User: What chemical problem does this site pose? The target is a prolyl 4-hydroxylase alpha subunit Fe(2+) 2OG dioxygenase domain-containing protein, and the design is an 81-residue minibinder.

Target sequence: MAIFNQIRVISPKMFVESTWLDDIVTARVPLLVLRNFLAPEVREAVVEDLQLCREKVRVSHYPNGALTTLGPYLAKHTAAPENYFTELRDIQPALPPSLPCLRDQVYNWVKHALRLESLKTATDPQHGDYAGSIVRFHANGVANPLHNDNIVRDAAGSGLAVTEILHQLSCVVCLQECNAGGALRIFNKKWQPVDERFKTPGELGYQSGVIEHCEICEFSPRSGDIYLFNPAFYHEIDRVEGDTRITMGFFFGLTDKKMKHAIAWS

Starting binder: MRSEELEELFRSLSPESKEVIEFYLSIDDDEFLENEIKFLEEILERLAKRKKSPKNRRKYKVIKKFLVLLIDELERRKKRR

The predicted pose of the binder on its target:
């Protein structure tokens, strides 16, 4: 009998199993962690380069908190997607080259681990390239509210290329861990229309009643970890204590029934 | 077989770094290896422009070791063809 709190940790030495992709799509394994792929010296150099972009960091304020990011995220713009692509064009020239290079290498590591034939940044016939990754900052005292991600639902009717995917997954790179807290919690529940009763208008996320009695998978990332999960399941980030928690992340969506091809966005 | 100099570079790496190098050496996909080399070259270029400090010199040295080992492996694969 499988228990929802199973975390599968993979190191570079381990043999890749053909079942891992399906395991995370179904959440039979709620979390897959690629550990020791990213060398500490490389990670530290990338984190230092982020200082070059401090003026491009954006804070999105909500009644119940804030999201601090480098790069746009599509979920904010589903009602007016052109704004997302405009923000991307504004930020892209200012990114240090090491950041898109790290993103591309993470794509290669994920491709290897999941035995994909392709994983590339999504493109839109009308708007061009999507953002291939986003950096998120969670300072001391910050949490990420309970939520789920489903671009097919949230951008339904938009005509965006990413709404044609079959399965959405999340990839997160821990660029800098915090001293305590900051754990990812994944709950054994997907969104249902009735769950909207747990949202306060204008606020981020859902009230905890929505996941009452759900099984939980909890994970505290180490710096350098790359972790994969199905974001359609409710999840949250626990309050950060100490050093700022910094992540680079992206969604990717499988585009074929055999799950060999994926497109990525953030 | 690696030269004695290359073996010394490998032995000087941390256990975690050795694991990463062994992973890349085991992957029979030249494009995968070329992509890691490009990534490391970009990181080294950025580090070379930074303030010279003991920490930055150490990072540079470690990443340079990775790069030397990976380039040698890529060159050996091309000779086997």
């Amino acid at each position: 009998m499988a228990i929802f709190n199973q975390i599968r940790v993979i190191s570079p030495k381990m043999f890749v199993e053909s079942t891992w992709l399906d395991d995370i799509v179904t959440a039979r394994v709620p979390l897959l962690v690629l550990r020791n792929f990213l060398a500490p010296e490389v990670r530290e150099a990338v984190v230092e380069d982020l200082q070059l972009c401090r003026e491009k960091v954006r804070v999105s304020h909500y009644p119940n908190g804030a999201l601090t990011t480098l790069g746009p995220y599509l979920a904010k713009h589903t009602a007016a997607p052109e704004n997302y692509f405009t923000e991307l064009r504004d930020i892209q020239p200012a990114l240090p080259p090491s950041l898109p290079c790290l993103r591309d290498q993470v794509y290669n590591w994920v491709k290897h681990a999941l035995r994909l034939e392709s994983l590339k940044t999504a493109t839109d016939p009308q708007h061009g390239d999507y953002a291939g990754s986003i950096v998120r900052f969670h300072a001391n005292g910050v949490a990420n509210p309970l939520h789920n991600d489903n671009i097919v639902r949230d951008a339904a009717g938009s005509g965006l290329a990413v709404t044609e995917i079959l399965h959405q997954l999340s990839c997160v790179v821990c660029l800098q861990e915090c001293n305590a807290g900051g754990a990812l919690r994944i709950f054994n529940k997907k969104w249902q229309p009735v769950d909207e009763r747990f949202k306060t208008p204008g606020e981020l996320g859902y009230q905890s009643g929505v996941i009452e009695h759900c099984e939980i998978c909890e994970f505290s990332p180490r710096s350098g970890d790359i972790y994969l999960f199905n974001p359609a399941f409710y999840h949250e980030i626990d309050r950060v204590e100490g050093d700022t928690r910094i992540t680079m992340g992206f969604f990717f969506g499988l585009t074929d029934k055999k799950m060999k091809h994926a497109i990525a966005w953030s | 077989m690696r030269s004695e100099e290359l073996e010394e570079l490998f032995r000087s790496l941390s256990p975690e770094s050795k694991e990463v190098i062994e992973f890349y050496l085991s992957i029979d996909d030249d494009e995968f290896l070329e992509n890691e080399i490009k990534f490391l070259e970009e990181i080294l270029e950025r580090l070379a422009k930074r303030k010279k400090s003991p920490k930055n010199r150490r990072k540079y040295k470690v990443i340079k070791k990775f790069l030397v080992l990976l380039i040698d492996e890529l060159e050996r694969r091309k000779k086997r063809r």

Expert: The binder has to cover a largely helical surface that mixes nonpolar side chains, such as the target's F37, V42, L102 and W109, with its acidic E41, E48 and D49. All structures and outcomes here are computed predictions, plausible but untested by measurement.

User: The first step is the binder mutation F39L. Is this a stronger binder than the start, or a weaker one?

Expert: Neither; it is predicted to bind equivalently, so F39 stays. In helix 3, F39 rests against the target's V42, C101, L102 and Q105. Leucine trades Q105 for S98 and keeps the rest, suggesting that an aromatic ring is not essential.

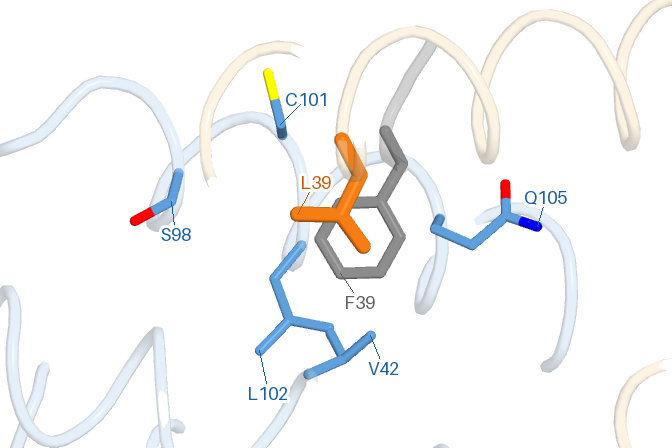
F39L, with the old side chain gray, the new one orange, and target residues V42, S98, C101, L102 and Q105 blue. Only one of the repeated predictions is pictured each time, with dashes for its possible hydrogen bonds; the description keeps to bonds found in a majority of the models.

User: Does the binder bind the target better with K59R?

Expert: No, predicted binding is about the same, and K59 stays. This helix 4 lysine touches target E41 and pairs with target E48. Arginine adds a salt bridge to target E44, perhaps worth little in competition with water.

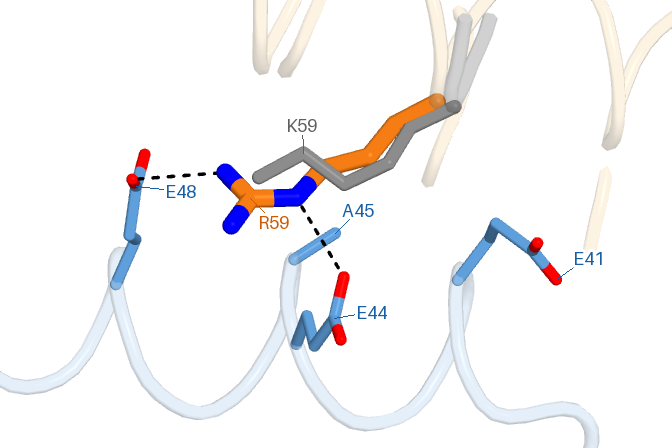
K59R beside target E41, E44, A45 and E48.

User: True or false: relative to the running best, F23I would favor binding.

Expert: False; modelled binding is essentially unaffected, so the mutation is dropped. In helix 2, F23 meets the target's P12, F37 and H112. Isoleucine exchanges H112 for target N36 and W109, apparently an even trade.

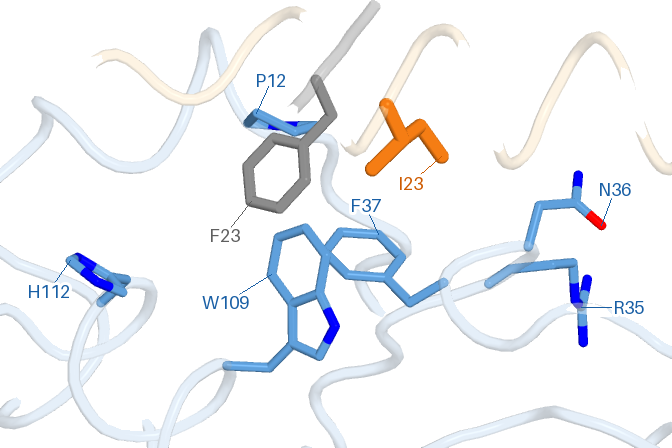
F23I with target P12, N36, F37, W109 and H112.

User: Does the F39Y variant lose affinity for the target?

Expert: Yes, the predicted loss is large, and F39 stays. Tyrosine leaves the target's V42, C101 and L102 and lies against its D104 and Q105. The likely reason is that a hydroxyl is costly to bury in that nonpolar patch.

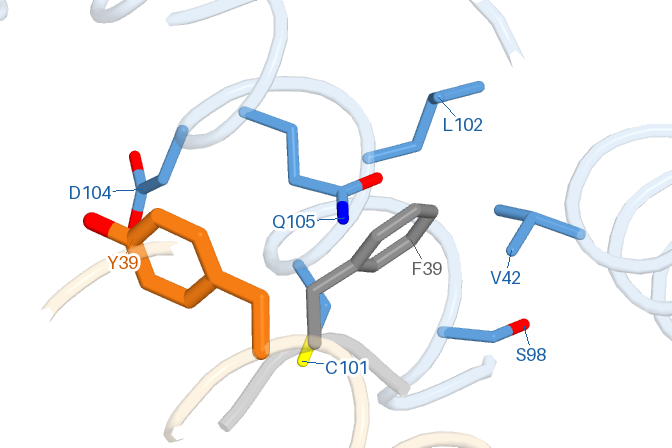
F39Y with target V42, C101, L102, D104 and Q105.

User: Does the F39V variant bind more tightly or more loosely than the running best?

Expert: More loosely, by prediction, so it is set aside. Valine still touches target C101 and Q105 but misses V42 and L102, which phenylalanine and leucine both reach. The position seems to need length as well as nonpolar character.

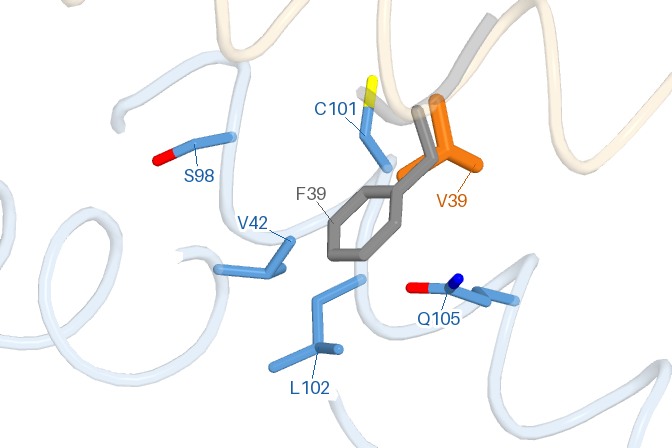
F39V among target V42, S98, C101, L102 and Q105.

User: Do F39Y and R50L together strengthen or weaken the complex?

Expert: They greatly weaken the modelled complex, and the start remains the running best. Tyrosine again shifts toward target D104 and Q105. The binder's loop residue R50 forms salt bridges with target E48 and D49, whereas leucine only grazes target D49 and L52. F39Y alone already does much harm, so the cost of R50L is unclear.

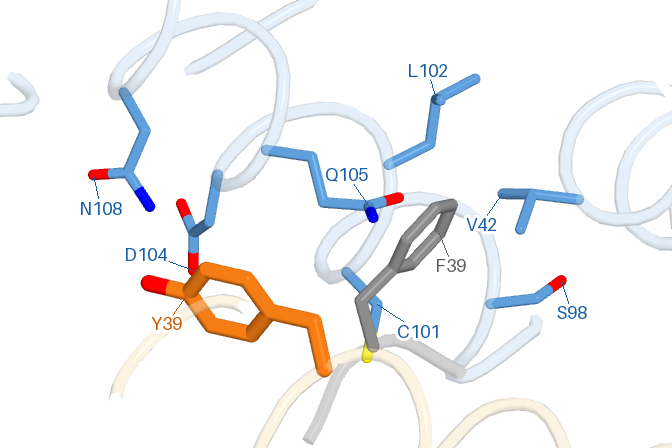
F39Y with target V42, C101, L102, D104, Q105 and N108.

User: Which better describes the F66M variant: a stronger binder than the running best, or a weaker one?

Expert: A stronger binder, as predicted, and it becomes the running best. Both side chains sit in helix 4 against target A39. Elsewhere, binder I43 loses contact with target S98, and binder R58 loses its salt bridge to target E41. Flexible methionine may fit more easily, but the contacts do not explain the gain.

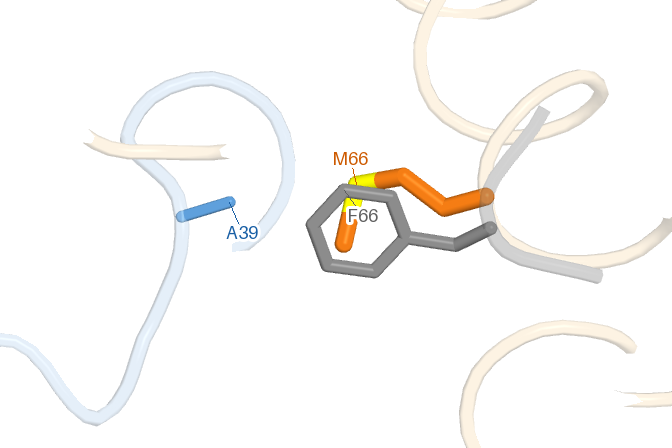
F66M next to target A39.

User: Does the binder bind better with L40F and R50K added?

Expert: No, it is expected to bind worse, and neither is kept. In helix 3, L40 only brushes target V42, while phenylalanine presses against it. Lysine keeps the salt bridges to target E48 and D49 but lacks the hydrogen bond that R50 makes to the backbone of target A45. That loss or crowding by the new ring could be responsible; this step cannot separate them.

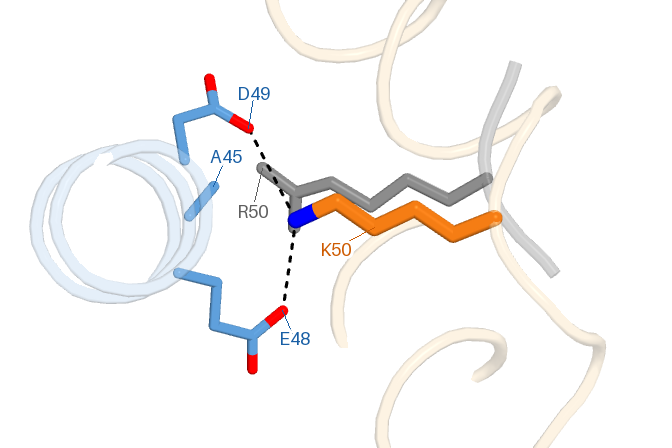
R50K facing target A45, E48 and D49.

User: True or false: F23N would favor binding relative to the running best.

Expert: True, according to the prediction, and F23N is carried forward with F66M. Asparagine keeps the ring's contacts with target P12 and F37, reaches target W109, and hydrogen bonds to the backbone of target N36. Isoleucine also reaches W109, without benefit, so the polar bond may be the difference. A new salt bridge from binder E16 to target R43 could contribute too.

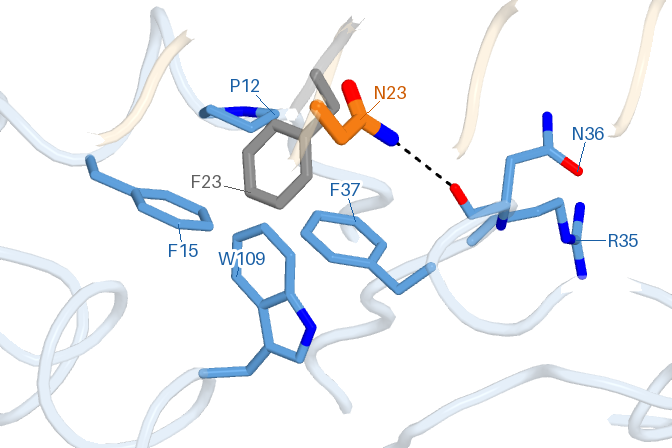
F23N with target P12, N36, F37 and W109.

User: Does the V62K variant lose affinity?

Expert: Yes, predicted affinity falls, so V62 stays. This helix 4 valine leans on target E41, and lysine keeps that contact while adding a salt bridge. The contacts alone do not account for the loss. Possibly, stripping water from the charges costs more than pairing them returns.

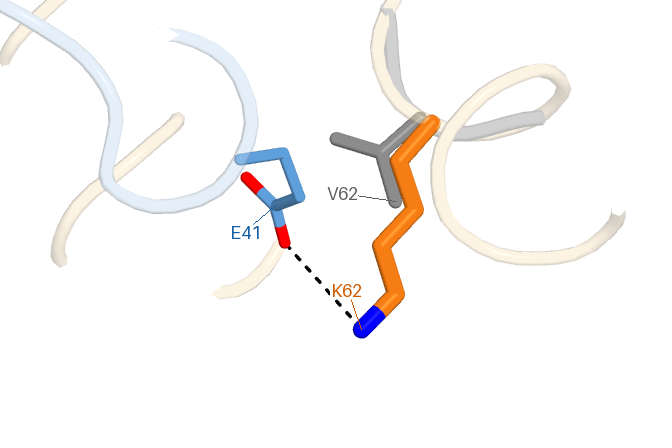
V62K beside target E41.

User: With V20A and E36S, does the binder hold the target more tightly or more loosely?

Expert: More tightly, in the prediction, and both join the running best. In helix 2, V20 touches the target's loop from N36 to A39, while alanine meets only A39. In helix 3, serine keeps glutamate's contact with target Q105 and adds a hydrogen bond to it. Binder Y24 gains hydrogen bonds to target Q105 and the F37 backbone, although binder N23 loses its bond to target N36 and binder E16 its salt bridge. Smaller side chains may let the helices settle differently, but neither mutation can be credited alone.

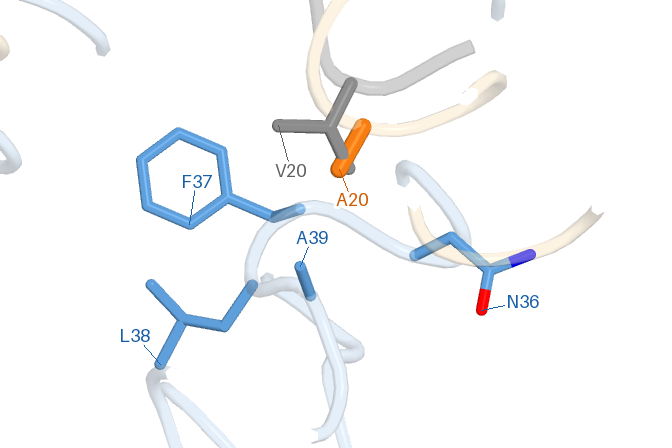
V20A along target N36, F37, L38 and A39.

User: Do K38R and I43L strengthen or weaken the complex?

Expert: They do neither to any clear extent in the model, and both are dropped. In helix 3, K38 touches target C101, whereas arginine pairs with target D104. Leucine keeps isoleucine's contacts with target V42 and A45 and adds V46. These gains may be offset nearby, where binder I27 and D29 lose contact with target F15 and H112, respectively.

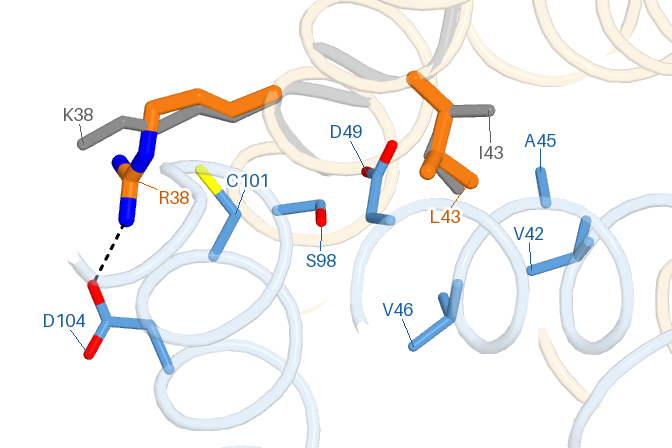
I43L and K38R with target V42, A45, V46, C101 and D104.

User: Is the variant combining F39L and K59R a stronger binder than the running best, or a weaker one?

Expert: Neither; computed binding is equivalent, and the running best stands. Leucine holds the target's S98, C101 and L102 but gives up V42 and V46, while arginine again adds a salt bridge to target E44. This agrees with each mutation's neutral result alone.

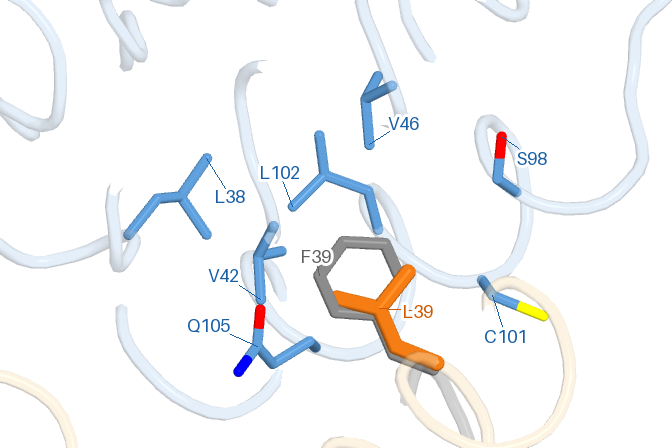
F39L among target V42, V46, S98, C101 and L102.

User: Does the running best bind better with F39Y?

Expert: No, predicted binding is worse, and F39 stays. This time tyrosine keeps the target's V42, C101 and L102, but exchanges its V46 and S98 for Q105 and W109. Binder Y24 also loses its hydrogen bond to target Q105. The penalty is milder than before, yet the hydroxyl again appears to shift the ring.

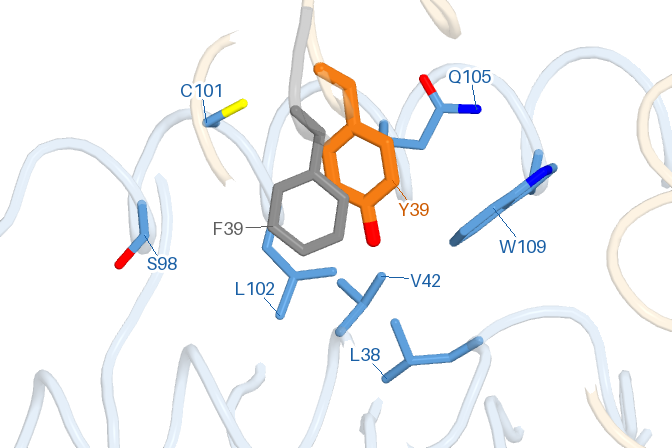
F39Y with target V42, S98, C101, L102, Q105 and W109.

User: Which design is best overall?

Expert: The one carrying V20A, F23N, E36S and F66M. It is predicted to bind far better than the start, with a confidently modelled interface.

Final binder: MRSEELEELFRSLSPESKEAIENYLSIDDDEFLENSIKFLEEILERLAKRKKSPKNRRKYKVIKKMLVLLIDELERRKKRR

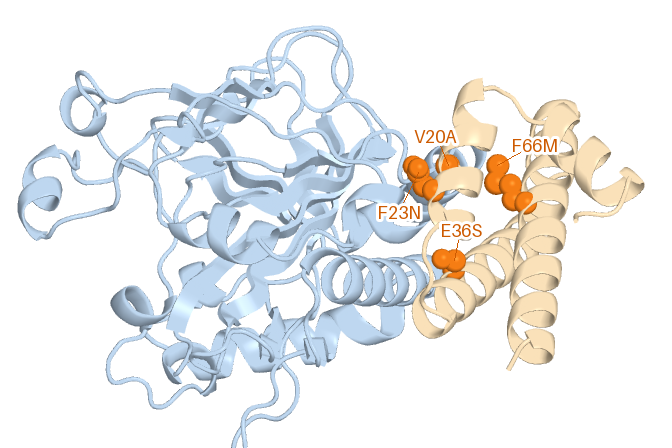
The final complex, with the target pale blue, the binder pale orange, and the side chains from V20A, F23N, E36S and F66M as orange spheres.

User: What does this target want from a binder?

Expert: The predictions favor a sizeable nonpolar side chain, phenylalanine or leucine, at binder position 39, against the patch around target C101 and L102. Binder F32 and I43 extend the nonpolar contact, and binder Y24 offers both a ring and hydrogen bonds around target F37 and Q105. Positive binder residues R46, R50 and K59 meet the acidic patch of target E48 and D49. The roles of Y24, F32 and R46 rest on modelled contacts alone.

The predictions also favor methionine at binder position 66, asparagine at 23, and alanine at 20 together with serine at 36. They argue against tyrosine or valine at 39, lysine at 62, and L40F combined with R50K. Adding a salt bridge does not reliably improve predicted binding.